# Redesigning a nanobody against a glycosyltransferase family 4 protein

The target is a glycosyltransferase family 4 protein from Gammaproteobacteria, possibly a single domain of it.

Target sequence: RAVRQQRDVFRILFVGNLYPQKNIICLLEAFARLRKDAPNVQLRIAGALAESGNASRVEETIRRLGLSGSVELLGSLKRRDLSREYAHAHVFVLPSLFEGYGLVNLEAAHFGLPLVLSNTGCAAELSARTRACRVVPIAIAHDRLSHKEVSGRSHTPAEQDVAALHAELSYVMQNYQELMEAGLTM

Starting nanobody, numbered sequentially along the chain: QVQLVESGGGSAQPGGSLRLSCAVSGSIGSIIIVGWFRQAPGKQRELVARIMNFEGFTNYADSVKGRFTISRDNGWNTVYLQSNSLKPEDSAVYYCNVRVLYIRSYEFYDYWGQGTQVTVSS

The predicted pose of the binder on its target:
């Protein structure tokens, strides 16, 4: 179960290998906006970077946005360490452009985390069952999926996607106690 | 519509204190940050202090740290700035600011009070 561990830092957790469809650049842009309002936030990213074909772009974006002190790339974690990350996080975020079912979302929900998820995979089912699951309209429609569409959206996030993700993360922070309680009782 | 009314400004001697208040009413959206900014003649408006809705996190400009304290009442109806050890450099118009999130449109708005003058004699 998720447990708040630090009252002076709000921890945002992403879990997944950093392929372009995971939409990390969009998340980094939204997080940069969040930090302007809320400097006591941290983004923790658990997953492989080097094999994704996306490593230099992610690292360059972190440097360009001045995020080196607030974003932590954890790499692949063993299950025990990953469970610790879930337990200490305040919110789980996965803004993917597409997903299959999204088993990591269910794992985060098991820990009672508030969730900010794109409208793909199991997000609709989770959102129907709990207020702790916020859905962001970012996913690429199934009939428009292609490697080219995913790469284009991933490398150059749409302004509306960044704005929506920024707003939903801000909403979770503002309503954290209520959303955390809803997540724990699901 | 959010309405902000500042009070508590005025004149002070160096080393003196003033307590600024901001009454907040009329919110339709979610208040996420409340703060105080100030603007001296010929300068740009600068952040003085802000307080966030999450855990009550606060930020202060370096120039006021240790001397000014931002606080709020429960329910965010009133926000305070306790300004101690005042210096002539603190002379400015002080503005209350509220940042509101309208989640249905994913829009953030800043609302500003009319300002209250603080003058510290040299």
């Amino acid at each position: 179960r998720a447990v708040r561990q630090q009252r002076d830092v709000f921890r945002i957790l992403f879990v997944g290998n950093l392929y372009p469809q995971k939409n990390i650049i969009c998340l980094l842009e939204a997080f940069a906006r969040l930090r302007k309002d809320a400097p006591n936030v941290q983004l923790r990213i658990a997953g492989a970077l080097a094999e994704s074909g996306n490593a230099s772009r992610v690292e360059e974006t972190i440097r360009r946005l001045g995020l080196s002190g607030s974003v932590e790339l954890l790499g692949s974690l063993k299950r025990r360490d990953l469970s610790r990350e879930y337990a200490h996080a305040h919110v789980f975020v996965l803004p993917s452009l597409f997903e299959g079912y999204g088993l990591v979302n269910l794992e985060a929900a098991h820990f009672g985390l508030p969730l900010v998820l794109s409208n793909t995979g199991c997000a609709a089912e989770l959102s129907a069952r709990t207020r702790a699951c916020r859905v962001v309209p970012i996913a690429i429609a199934h009939d428009r999926l292609s490697h080219k569409e995913v790469s284009g959206r991933s490398h150059t996030p749409a302004e509306q996607d960044v704005a929506a993700l920024h707003a939903e993360l801000s909403y979770v922070m503002q309503n954290y106690q209520e959303l955390m309680e809803a997540g724990l009782t699901m | 519509q959010v309405q902000l009314v500042e009070s508590g400004g005025g004149s002070a001697q160096p080393g003196g204190s003033l307590r600024l208040s901001c009454a907040v009413s009329g919110s339709i959206g979610s208040i996420i940050i409340v703060g105080w900014f100030r603007q001296a003649p010929g300068k740009q408006r600068e952040l003085v202090a802000r307080i966030m809705n999450f855990e009550g996190f606060t930020n202060y400009a370096d120039s006021v740290k240790g001397r000014f304290t931002i606080s709020r009442d429960n329910g965010w109806n009133t926000v305070y700035l306790q300004s101690n050890s005042l210096k002539p450099e603190d002379s400015a118009v002080y503005y209350c600011n509220v940042r509101v999130l309208y989640i249905r449109s994913y829009e953030f708005y800043d609302y500003w009070g009319q300002g209250t003058q603080v003058t510290v004699s040299s």

All structures and binding effects described here are computed, not measured.

## F108E

Phe108, in the nanobody's CDR3, rests against His166, Ala167 and Ser170 on a target helix. Replacing it with glutamate is predicted to be very damaging, and the mutant cannot be placed reliably on the target. A charged carboxylate is probably a poor substitute for a ring that covers this stretch of helix.

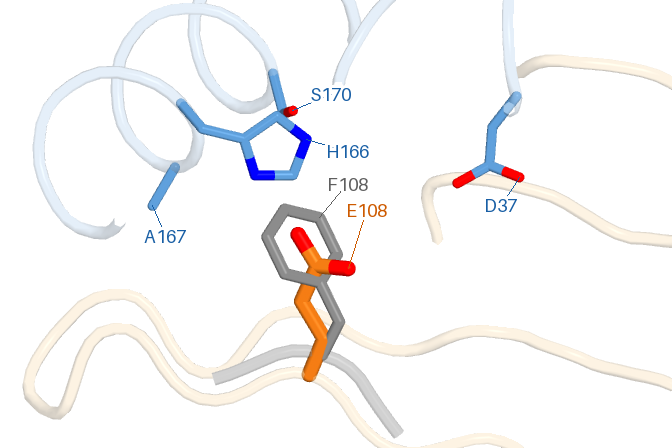
F108E beside target Asp37, His166, Ala167 and Ser170, with the old side chain gray, the new one orange and target residues blue, as in all the close-ups. Each close-up shows one of several predicted models, with close polar atoms joined by dashes; the text follows the consensus of the predictions, so the two can differ.

## L101Y

Leu101, also in CDR3, touches Ala167, Ser170 and Tyr171 of the same target helix. With tyrosine here, the predicted effect is strongly negative. No dependable binding arrangement emerges, perhaps because the long, rigid ring does not fit the space that leucine occupies.

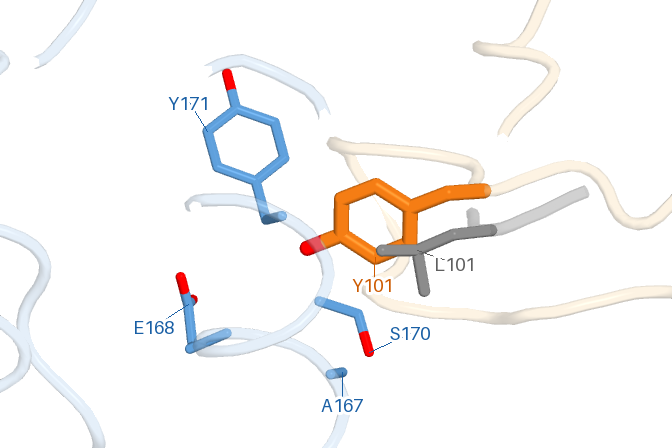
L101Y, superimposed on the earlier design's pose, with target Ala167, Glu168, Ser170 and Tyr171.

## I103T

Ile103 of CDR3 lies against the target's Ala167, Glu168 and Tyr171. The threonine mutant is expected to be a much weaker binder, and its position on the target is uncertain. Threonine keeps isoleucine's branched shape but is smaller and more polar, so it likely buries less nonpolar surface against the helix.

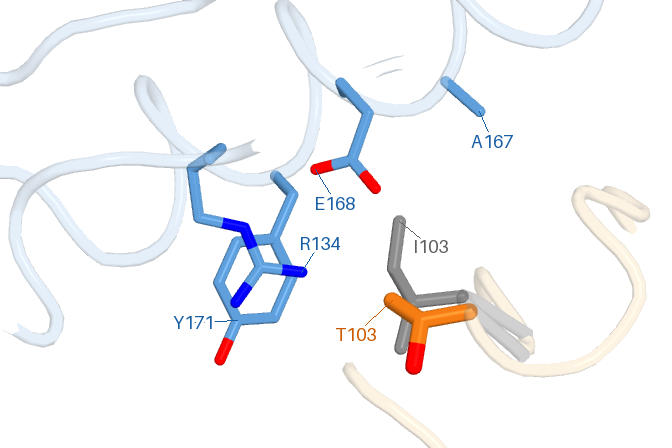
I103T with target Arg134, Ala167, Glu168 and Tyr171.

## N53K

In CDR2, Asn53 touches the target's Gln174. Lysine at this position is predicted to be advantageous, and the mutant becomes the working design.

Lys53 keeps the Gln174 contact, and the backbone of its neighbor Phe54 gains a hydrogen bond to that same glutamine. The binder's Phe57, meanwhile, loses touch with target Val9. The benefit may come from a small adjustment of the loop that allows the new bond.

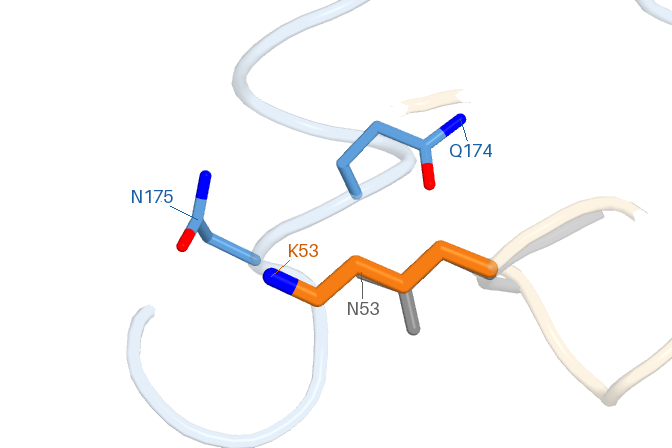
N53K with target Gln174 and Asn175.

## F108N

Asparagine replaces the binder's Phe108, whose ring meets target His166, Ala167 and Ser170. This is predicted to destabilize the complex severely, leaving no trustworthy model of how the two proteins meet. Asparagine is neutral, so glutamate's charge was probably not the whole problem. Both replacements give up a broad hydrophobic face.

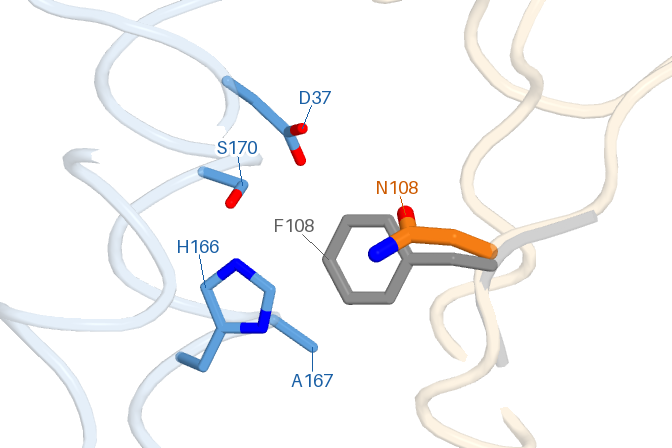
F108N with target Asp37, His166, Ala167 and Ser170.

## L101A

Alanine trims the binder's Leu101 to a methyl group, removing most of the side chain that reaches target Ala167, Ser170 and Tyr171. The predicted effect is strongly negative, and the binding geometry becomes unclear. Alanine probably leaves a gap where tyrosine was too bulky, which suggests a narrow size preference.

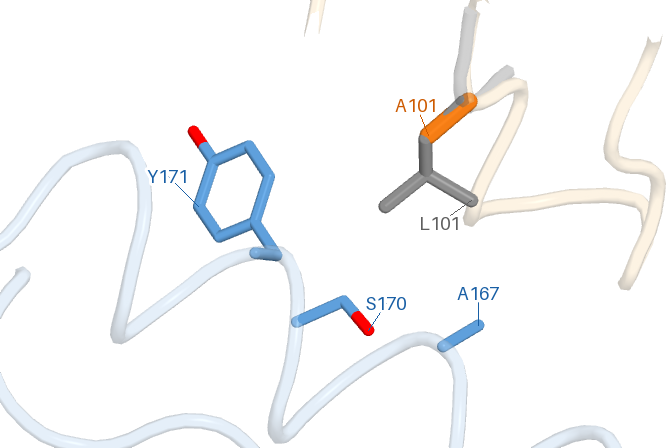
L101A, superimposed on the earlier design's pose, with target Ala167, Ser170 and Tyr171.

## F57W

Phe57 in CDR2 contacts the target's loop residues Arg7, Asp8 and Asn40. Tryptophan is predicted to stabilize the complex substantially, so the working design now carries N53K+F57W.

Trp57 hydrogen-bonds to the backbone of target Arg7 and lies against Asp8, Val9, Asn40 and Met173. Elsewhere, the binder's Arg50 gains a salt bridge to target Asp37. The indole likely suits this site in two ways: its larger surface reaches the hydrophobic Val9 and Met173, and its NH offers a hydrogen-bond donor that phenylalanine lacks.

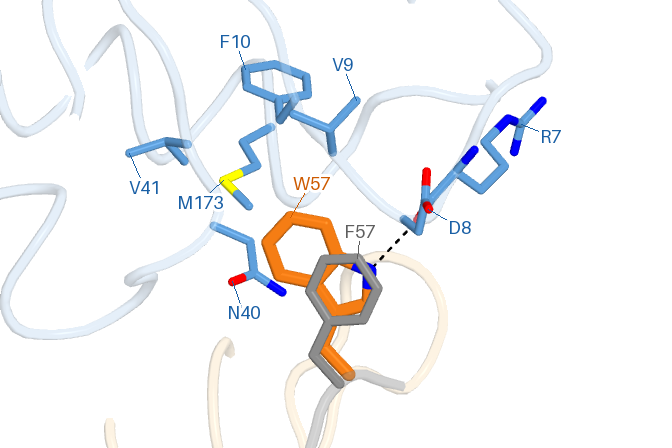
F57W with target Arg7, Asp8, Val9, Asn40 and Met173 among the surrounding residues.

## L101D

Aspartate takes the place of the binder's Leu101, next to target Ala167, Ser170 and Tyr171. A far weaker binder is expected, and the prediction does not settle on a credible complex. Aspartate branches much as leucine does, but burying its charge against an alanine and an aromatic ring would likely be costly.

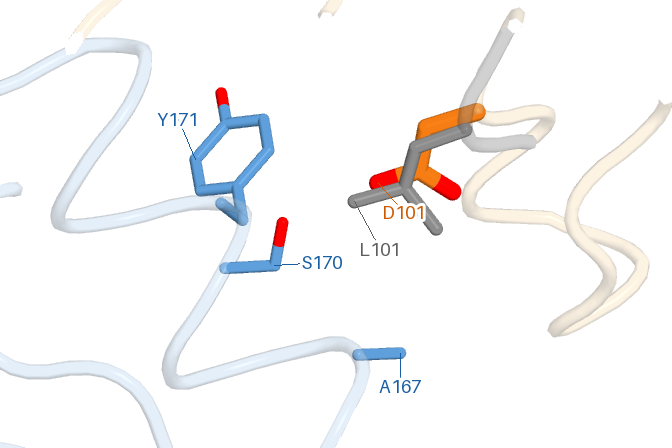
L101D, superimposed on the earlier design's pose, with target Ala167, Ser170 and Tyr171.

## I103N

Here the binder's Ile103, which contacts target Ala167, Glu168 and Tyr171, becomes asparagine. The replacement is predicted to be highly damaging.

Asn103 forms a hydrogen bond to Glu168 and still touches Tyr171, but no longer reaches Ala167. Together with the threonine result, this suggests that nonpolar bulk matters more here than an added polar bond.

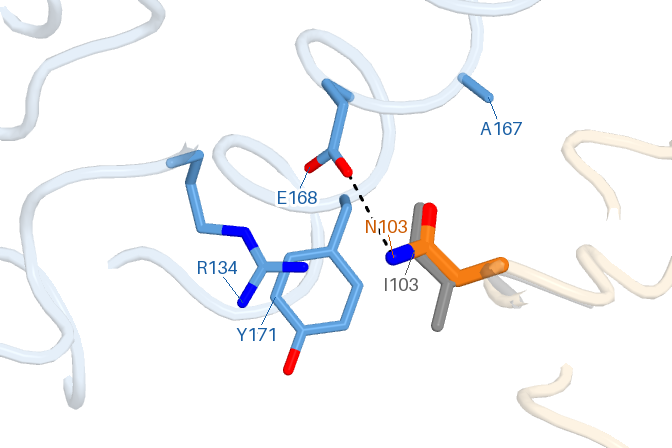
I103N with target Arg134, Ala167, Glu168 and Tyr171.

## E55W

In the working design, Glu55 of CDR2 lies along the target's Arg7 and forms a salt bridge with it. Tryptophan is predicted to be tolerated, with essentially no change, and is not carried forward.

Trp55 touches target Arg7, Phe10, His90 and Tyr176. The salt bridge is gone, however, as is the contact between the binder's Lys53 and target Gln174. These gains and losses may roughly cancel.

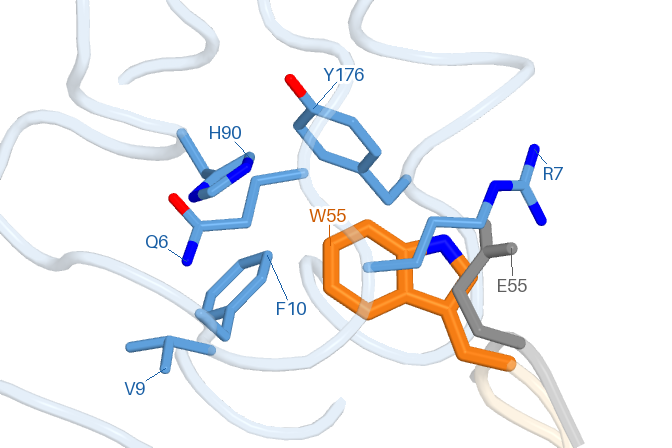
E55W with target Arg7, Phe10, His90 and Tyr176 among the nearby residues.

## R50L

Arg50 in CDR2 hydrogen-bonds to the backbone of target Lys36 and Asp37, and also rests against Asp37 in a salt bridge. With leucine, the predicted effect is sharply negative.

Leu50 makes no lasting contact with the target, and the nanobody shifts. The binder's Glu55 loses its interactions with target Arg7, and Trp57 loses its hydrogen bond to that residue. Arginine's reach, charge and hydrogen-bond donors seem to hold this side of the interface in place, and leucine supplies none of them.

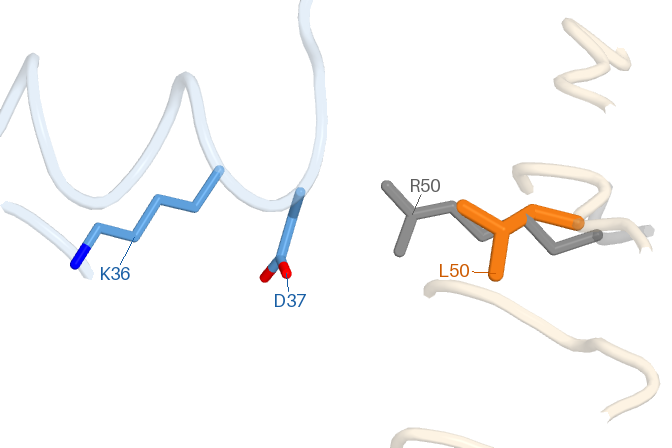
R50L with target Lys36 and Asp37.

## L101V

Valine shortens the binder's Leu101 by one carbon at its site against target Ala167, Ser170 and Tyr171. This mutant is expected to be a weaker binder, though the drop is milder than for the earlier replacements here.

Val101 reaches only Ala167. The binder's Ser30 picks up a contact with target Tyr171 and a hydrogen bond to Asn175, while Arg50 loses its bond to Lys36 and its salt bridge to Asp37. Valine appears to have the appropriate chemistry but too little length to fill the site.

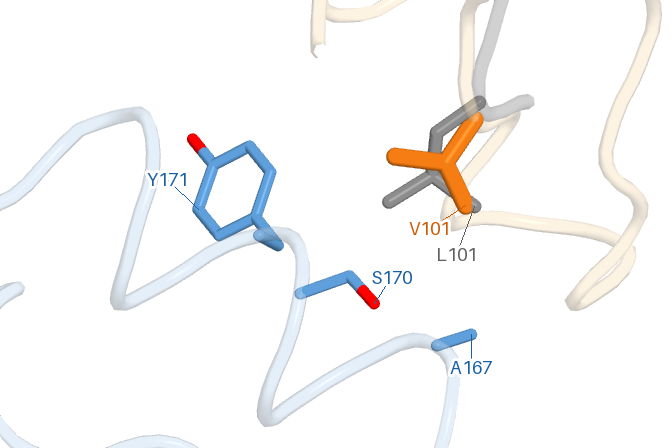
L101V with target Ala167, Ser170 and Tyr171.

## Y106L

Tyr106 in CDR3 spreads across the target's Pro137, Ala164, Ala167 and Glu168, and hydrogen-bonds to Glu168. Leucine is predicted to destabilize the complex greatly, and the mutant has no well-defined placement. The replacement removes both the flat ring and the hydroxyl, so either loss could be responsible.

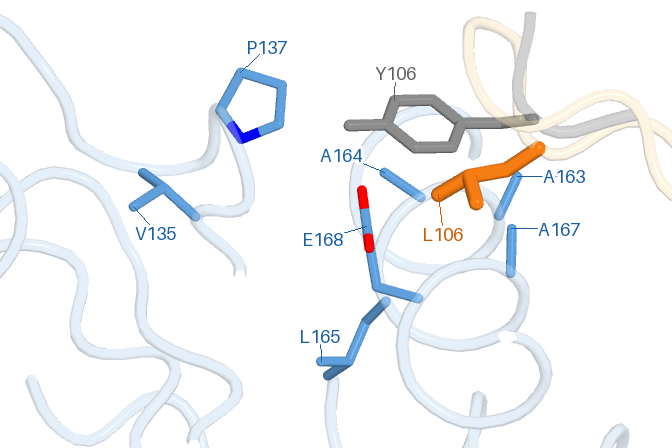
Y106L, superimposed on the earlier design's pose, with nearby target residues including Pro137, Ala164, Ala167 and Glu168.

## F108Y

Tyrosine adds a hydroxyl to the binder's Phe108, the ring against target His166, Ala167 and Ser170. The addition is predicted to be very damaging.

Tyr108 keeps contact with His166 and Ala167 and gains a hydrogen bond to His166, but loses Ser170. Accommodating the hydroxyl may push the ring out of position, although these contacts do not fully explain so large an effect.

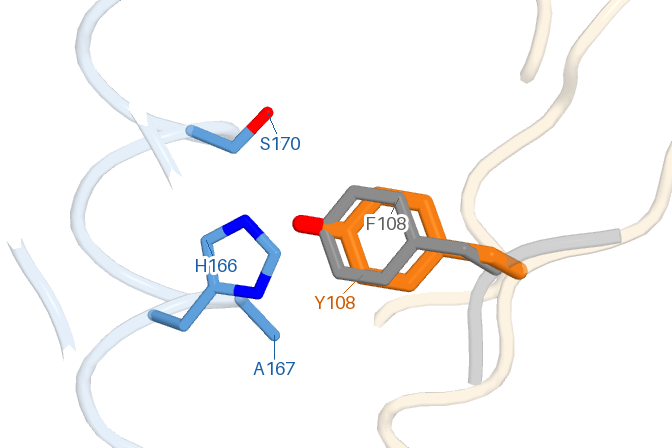
F108Y with target His166, Ala167 and Ser170.

## F54Y

Phe54 in CDR2 nestles against target Phe10, Met173 and Tyr176, and its backbone hydrogen-bonds to Gln174. Tyrosine is predicted to be neutral here, and the working design keeps phenylalanine.

Tyr54 preserves all of these interactions and adds none. The ring probably does the work, and this site, unlike position 108, seems to have room for a hydroxyl.

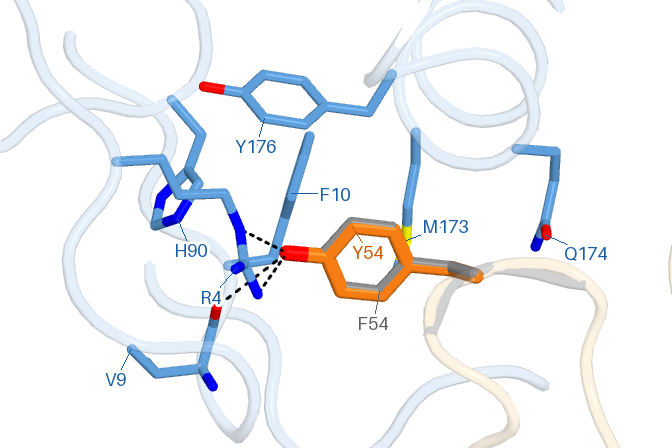
F54Y with target Phe10, Met173, Gln174 and Tyr176 among the surrounding residues.

## Y106R

Arginine replaces the binder's Tyr106, which covers target Pro137, Ala164, Ala167 and Glu168 and hydrogen-bonds to the last of these. The mutant is expected to bind far more weakly.

Arg106 touches the same residues, forms a salt bridge with Glu168 and hydrogen-bonds to the backbone of target Val135. The nanobody moves, though: its Arg50 loses the bond to target Lys36, and its Glu55 parts from Arg7. The local gains seem to come at the expense of CDR2. Since leucine also fares poorly, tyrosine's rigid ring may help set the binder's orientation.

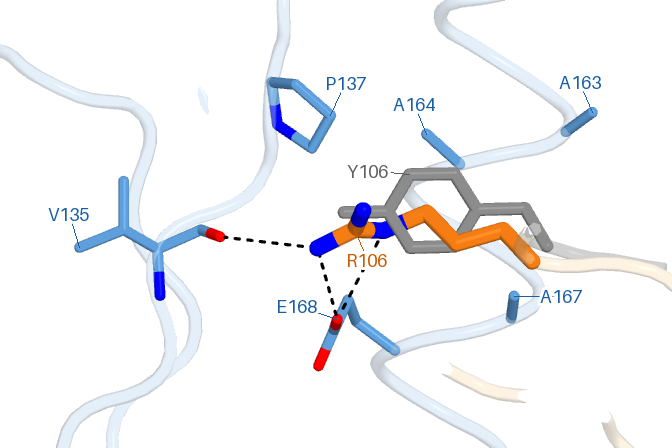
Y106R with target Val135, Pro137, Ala163, Ala164, Ala167 and Glu168.

## F108L

Leucine is substituted for the binder's Phe108, opposite target His166, Ala167 and Ser170. The predicted effect is negative, but less severe than with glutamate, asparagine or tyrosine.

Leu108 touches His166 and Ala167 but misses Ser170. The binder's Tyr106 loses its hydrogen bond to target Glu168, while Trp57 gains a contact with Arg7. A purely nonpolar side chain seems to suit this position best, with phenylalanine filling it more completely.

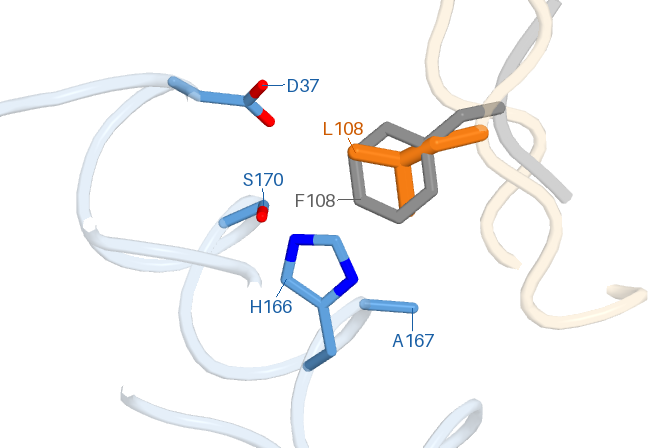
F108L with target Asp37, His166, Ala167 and Ser170.

## I32M

Ile32 in CDR1 touches the target's Gln174. Methionine is predicted to be tolerated without a clear benefit, so it is not kept.

Met32 contacts target Asp37 instead, and the backbones of the binder's Ser30 and Ile31 form hydrogen bonds to Gln174. The loop appears able to trade one set of interactions for another of similar value.

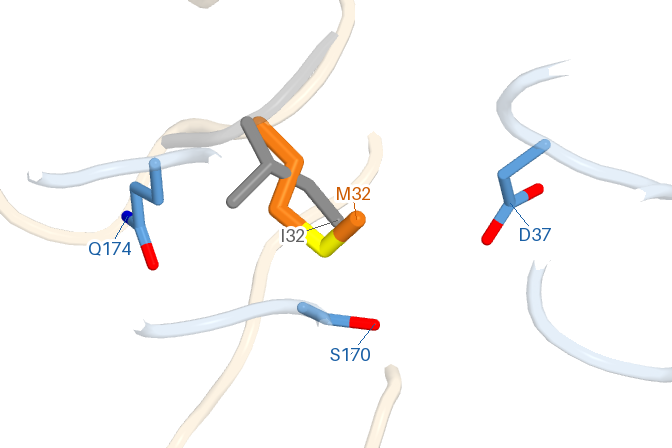
I32M with target Asp37, Ser170 and Gln174.

## The final design

The best design carries N53K+F57W. It is predicted to bind much more strongly than the starting nanobody, and its modelled interface is confident. In this complex, Lys53 also hydrogen-bonds to target Asn175.

Final sequence: QVQLVESGGGSAQPGGSLRLSCAVSGSIGSIIIVGWFRQAPGKQRELVARIMKFEGWTNYADSVKGRFTISRDNGWNTVYLQSNSLKPEDSAVYYCNVRVLYIRSYEFYDYWGQGTQVTVSS

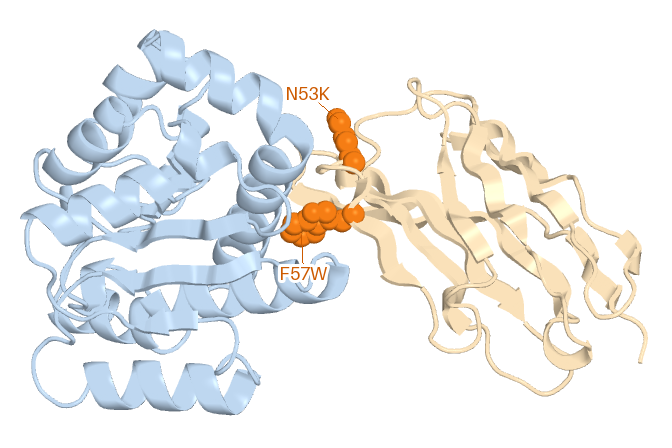
The whole final complex, with the target pale blue, the binder pale orange and the side chains that differ from the start shown as orange spheres.

## What this target wants from a binder

Along the target helix around Ala167, the predictions favor closely fitted, largely hydrophobic CDR3 side chains: Leu101, Ile103, Tyr106 and Phe108. Every replacement tried at these positions weakens predicted binding. Smaller nonpolar residues at 101 and 108, valine and leucine respectively, cost the least, while alanine at 101 and polar or charged replacements cost much more.

In CDR2, they favor arginine at 50 to engage target Asp37 and the neighboring backbone, and lysine at 53 beside Gln174 and Asn175. Position 57 does best with tryptophan, which combines a backbone hydrogen bond to Arg7 with contact to Val9 and Met173. Either phenylalanine or tyrosine serves at 54, against Phe10, Met173 and Tyr176. Positions 55 and 32 each accept a different side chain with little predicted change.

The predictions argue against removing Arg50 or trading CDR3's snug fit for extra polar interactions. New hydrogen bonds at 103, 106 and 108, and even a salt bridge at 106, all accompany much weaker predicted binding.